# Mutating a helical minibinder against an OmpA-like domain protein

The starting design was a 68-residue minibinder that laid its second and third helices across a mostly helical face of its target, an OmpA-like domain-containing protein from Burkholderiaceae.

The target sequence, possibly a single domain: MLKFILALSLLGSNPVFACIASENFDIYFSRDSSHISNAEIVRIAKWTADQKLNYANHLTKETTLISGHAEESEPRALTLAQSRLQTAYALLEQLGFLRGTIKKSARVYSHGDVDNGRRVEISFLPDCPNKCCDGK

The starting binder: SPRERFEALYEKIQRSRSPKLREYVERFYRVLESYVDAERSSSGGSDDNDELYRAFYEILKDLYERDN

From helix 2, binder F28 rested on target A45, A49 and L95, while binder V31 met target L91, Q94 and L95. From helix 3, binder F56 and I59 gathered around target A45, and binder D62 and R66 formed salt bridges with target K46 and D50, respectively.

All structures and binding effects here are computed, so take them as plausible guesses rather than measurements. Each design added a mutation to the best binder so far, which we will call the baseline.

## L52R

We begin on helix 3, where binder L52 lay against target N38. Changing it to arginine was predicted to be strongly deleterious. The binder could no longer be placed reliably, so we can only infer that a long, charged side chain suited this spot poorly.

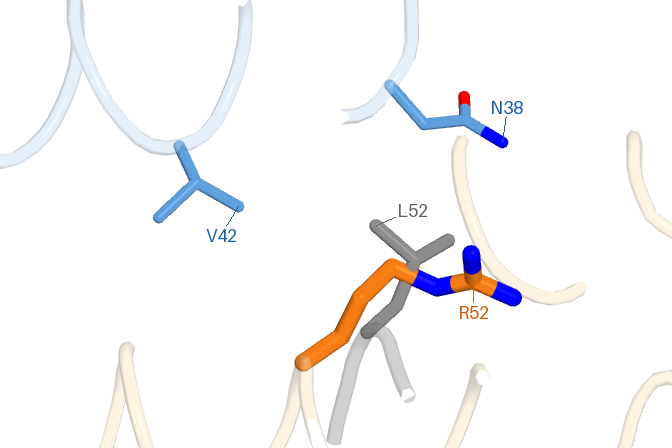
L52R beside target N38 and V42, with the old side chain in gray, the new one in orange and target residues in blue. In every panel, a dashed line is a polar contact in that particular model; the text follows the consensus of the predictions, so the two can differ.

## Y35W

Binder Y35 hydrogen-bonded to the backbone of target I36 and leaned on target I41. With tryptophan there, the design came out far behind in the prediction. The new ring touched target I36 and I41 and hydrogen-bonded to target N38, but the backbone bond was gone. The larger indole probably could not reproduce the geometry of tyrosine's hydroxyl.

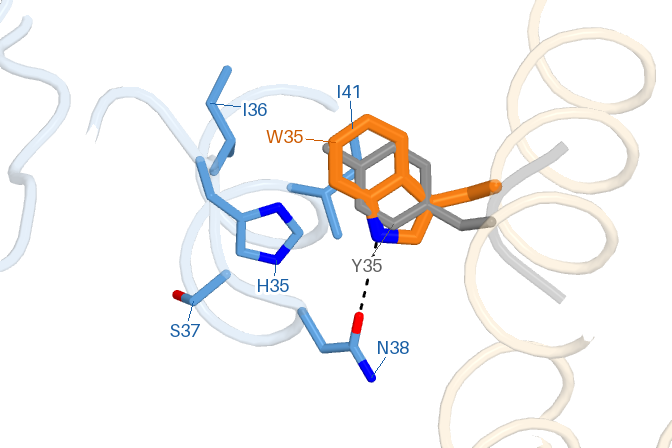
Y35W with target H35, I36, S37, N38 and I41.

## V31D

Next, aspartate replaced binder V31, which sat among target L91, Q94 and L95. The modelled interaction got much weaker, and no dependable arrangement emerged. Burying a carboxylate beside leucines strips away its water without offering a compensating charge, a likely explanation here.

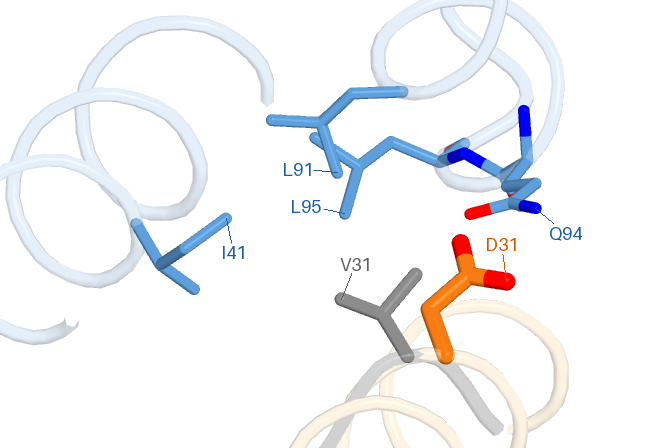
V31D, laid onto the earlier design's pose, with target I41, L91, Q94 and L95.

## A55F

Binder A55, whose methyl group touched target V42, became phenylalanine. This design fell far behind in the prediction and had no convincing placement. Presumably a rigid ring was hard to fit where the two proteins came so close.

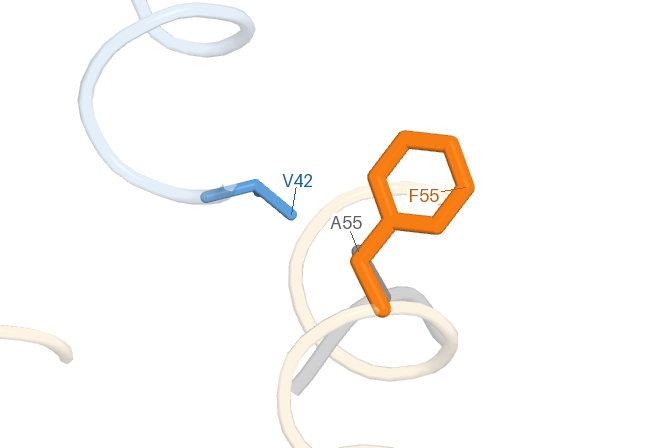
A55F next to target V42.

## E39T

Binder E39 only grazed target N38. Its mutation to threonine was predicted to be beneficial, and this design became the baseline. Yet T39 made no lasting contact with the target, so the contacts did not explain the gain. Perhaps removing glutamate mattered more than adding threonine.

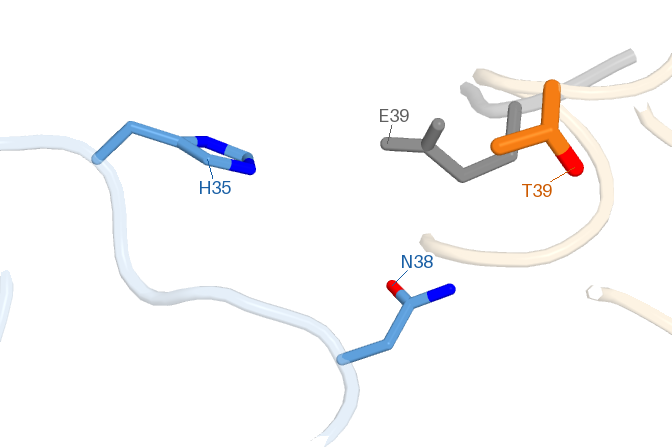
E39T near target H35 and N38.

## Y35R

With T39 carried forward, arginine replaced binder Y35, the partner of target I41 and the I36 backbone. The modelled interaction got weaker. Arginine kept those contacts and added hydrogen bonds to target H35 and N38. Elsewhere, however, binder R27 lost its bond to the target E93 backbone, and binder I59 and R66 drew away from target A45 and L53, respectively. Accommodating arginine may have shifted the whole binder.

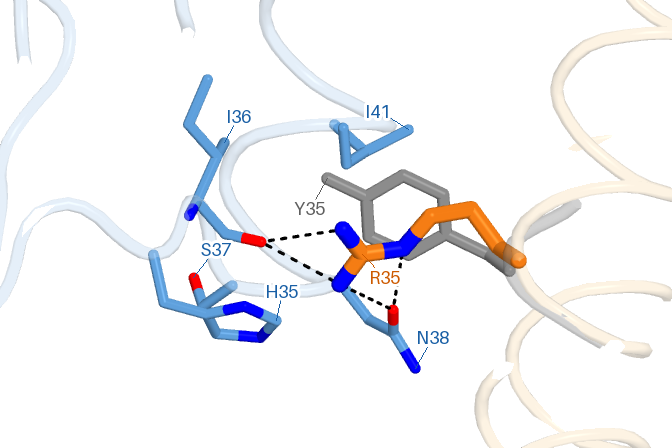
Y35R with target H35, I36, S37, N38 and I41.

## F56Y

Binder F56 lay over target V42 and A45, and tyrosine added just a hydroxyl to its ring. The mutation was predicted to be highly deleterious, leaving the binding mode uncertain. That nonpolar patch probably offered the hydroxyl neither room nor a partner.

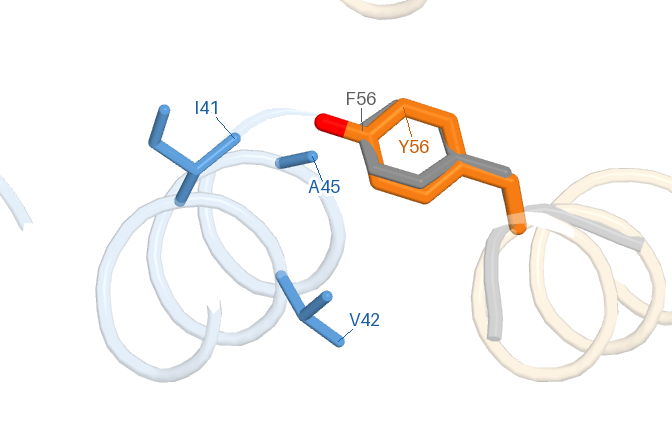
F56Y facing target I41, V42 and A45.

## L52M

Here binder L52, still against target N38, became methionine. The design came out behind in the prediction. Methionine reached target I41 as well as N38, but binder Y35 lost its hydrogen bond to the target I36 backbone. Taken with L52R, this suggested that longer side chains disturbed this corner, even when uncharged.

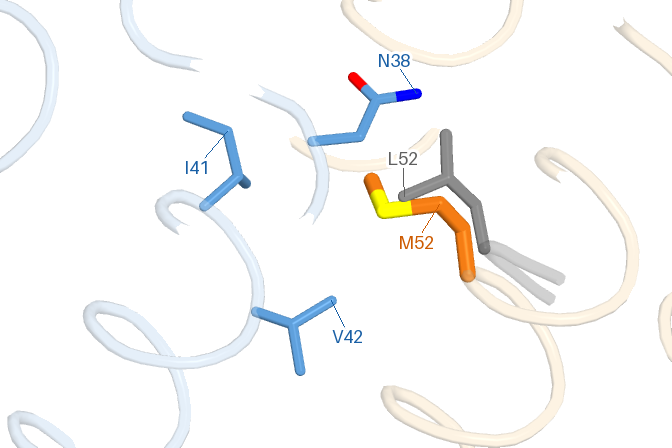
L52M with target N38, I41 and V42.

## F28Y

Binder F28, resting on target A45, A49 and L95, was changed to tyrosine. The modelled interaction got stronger, and Y28 joined T39 in the baseline. The ring kept its packing and gained hydrogen bonds to target T48 and the target A49 backbone, apparently outweighing the loss of the salt bridge between binder R66 and target D50. Compare this with F56Y: the chemical change was identical, but here the hydroxyl had polar partners within reach.

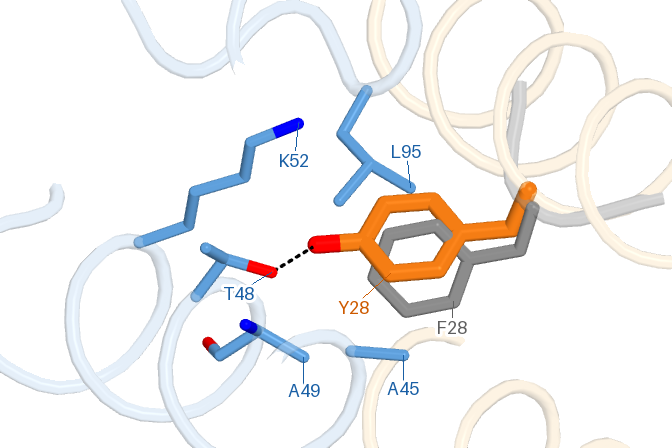
F28Y among target A45, T48, A49, K52 and L95.

## L63M

Binder L63 touched target A49 and L53. Methionine in its place was predicted to be neutral, so leucine stayed. M63 held on to target A49 but not L53, while binder R66 regained its salt bridge with target D50. The loss and the gain may have cancelled.

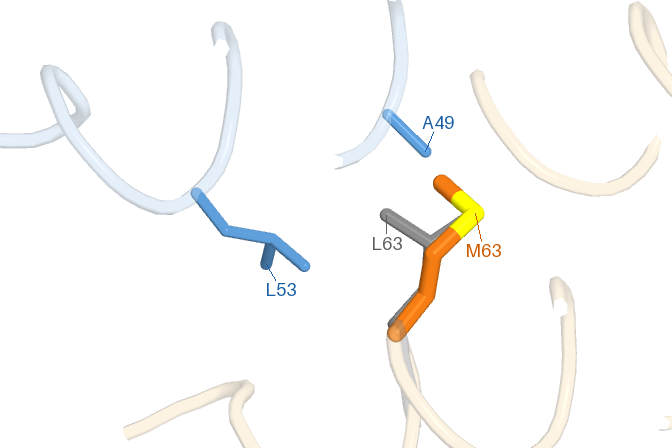
L63M beside target A49 and L53.

## I59Y

Tyrosine then replaced binder I59, which sat against target A45 and K46. The modelled interaction became far weaker, with no trustworthy pose to inspect. A likely reason was that the long aromatic side chain overfilled a space suited to isoleucine.

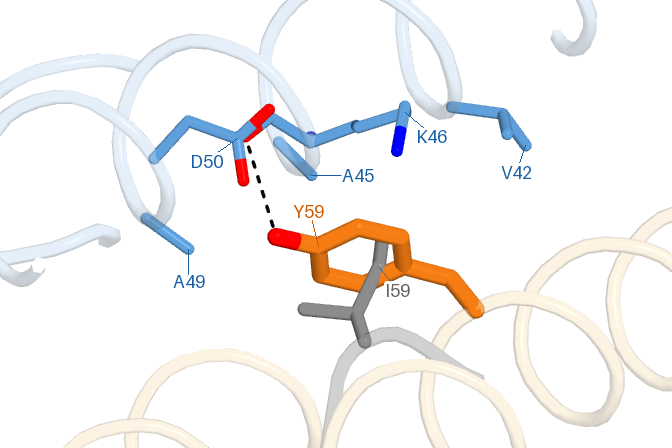
I59Y with target V42, A45, K46, A49 and D50.

## A55Q

We return to binder A55, opposite target V42, this time with glutamine. The design came out about level in the prediction, and alanine was retained. Glutamine still touched target V42. Unlike phenylalanine, it could presumably bend toward solvent and avoid crowding the interface.

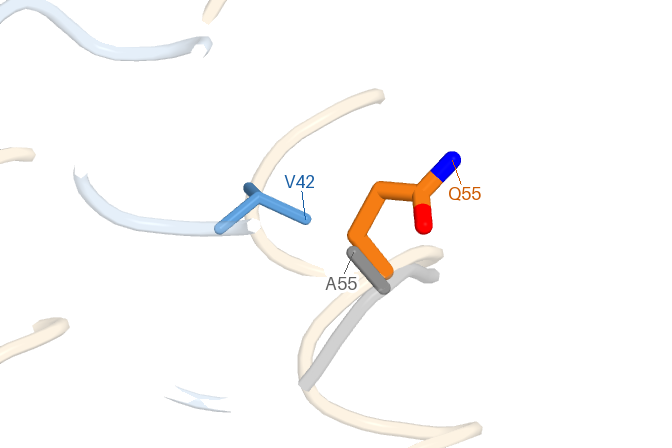
A55Q next to target V42.

## I59W

Binder I59, in contact with target A45 and K46, now became tryptophan. This was predicted to be severely deleterious, and the binder found no well-defined position. Tyrosine and tryptophan had fared alike, which pointed to aromatic bulk as the probable obstacle.

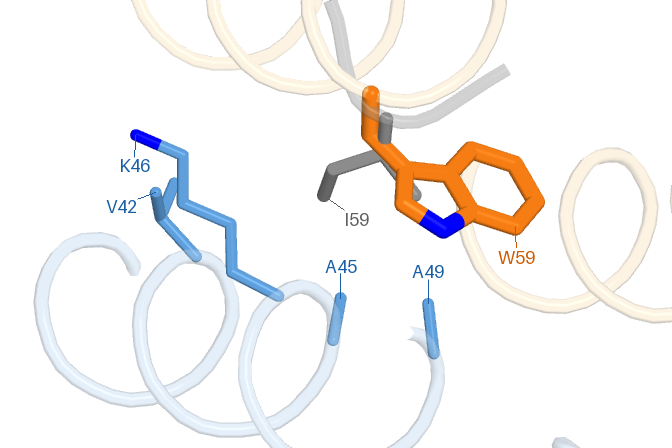
I59W with target V42, A45, K46 and A49.

## T39G

Binder T39 only brushed target N38 in the baseline, and glycine removed its side chain altogether. The modelled interaction was essentially unchanged, so threonine remained. Glycine had no persistent target contact, which fitted the idea that the earlier gain came from losing glutamate.

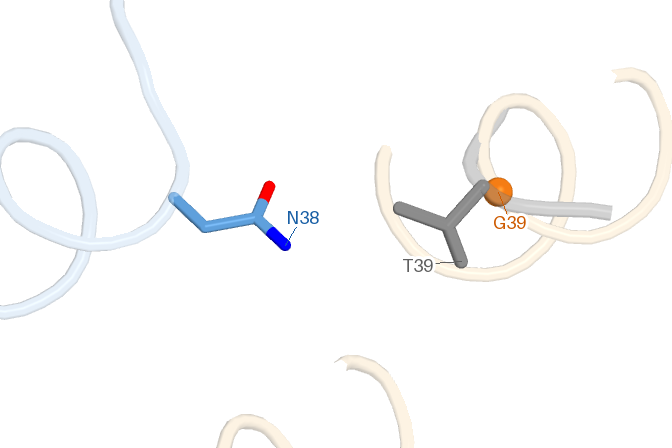
T39G near target N38.

## Y35Q

By now binder Y35 lay against target I36, N38 and I41, still hydrogen-bonded to the I36 backbone. Glutamine here was predicted to be deleterious. It kept only the contact with target I41. Binder F56 gained a contact with that residue as binder V31 lost one, and binder R27 lost its bond to the target Q94 backbone. Across the substitutions at this position, tyrosine seemed best at combining a fitting ring with a well-placed hydrogen bond.

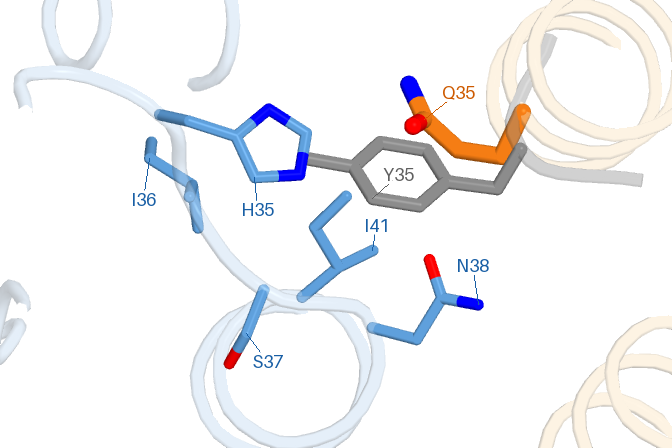
Y35Q with target H35, I36, S37, N38 and I41.

## L63F

Phenylalanine replaced binder L63, the neighbour of target A49 and L53. The mutation was predicted to be neutral and was not kept. The ring preserved those contacts and reached target K52, while binder R66 gained a hydrogen bond to the target L53 backbone. The added contacts brought no evident benefit, suggesting a site tolerant of different hydrophobic shapes.

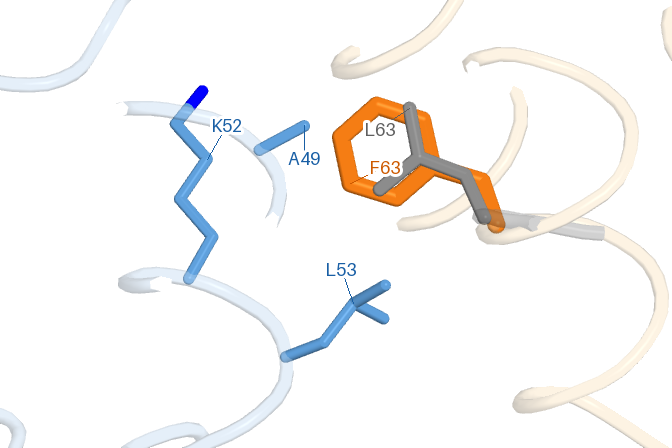
L63F beside target A49, K52 and L53.

## The binder with F28Y and E39T

The best design overall carried F28Y and E39T. It came out far ahead of the starting design in the prediction, and its interface was modelled with confidence.

Its sequence: SPRERFEALYEKIQRSRSPKLREYVERYYRVLESYVDATRSSSGGSDDNDELYRAFYEILKDLYERDN

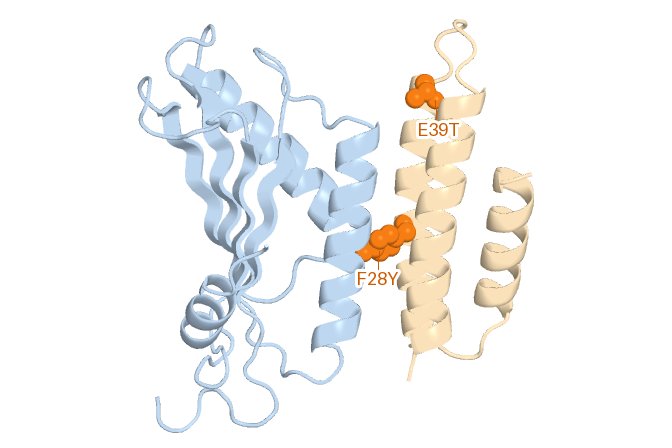
The final complex, with the target in pale blue, the binder in pale orange and the F28Y and E39T side chains as orange spheres.

So what did this target want from a binder? The predictions favored a closely fitted hydrophobic centre: binder V31 against target I41, L91 and L95, and binder F56 and I59 against target A45. Around it, they favored tyrosines that could both pack and hydrogen-bond, with binder Y28 reaching target T48 and the A49 backbone, and binder Y35 reaching the target I36 backbone. Binder Y24, R27, D62 and R66 also contacted the target, but their preferences went untested.

Elsewhere on the binder, the predictions preferred leucine at 52, accepted alanine or glutamine at 55, and allowed leucine, methionine or phenylalanine at 63. At 39, threonine ranked above glutamate, and glycine did about as well as threonine. They argued against aspartate at 31, longer side chains at 52, a hydroxyl on the ring at 56, and aromatic rings at 55 or 59. Extra contacts alone were no guarantee of a predicted gain, so when you add one, check what the rest of the interface gives up.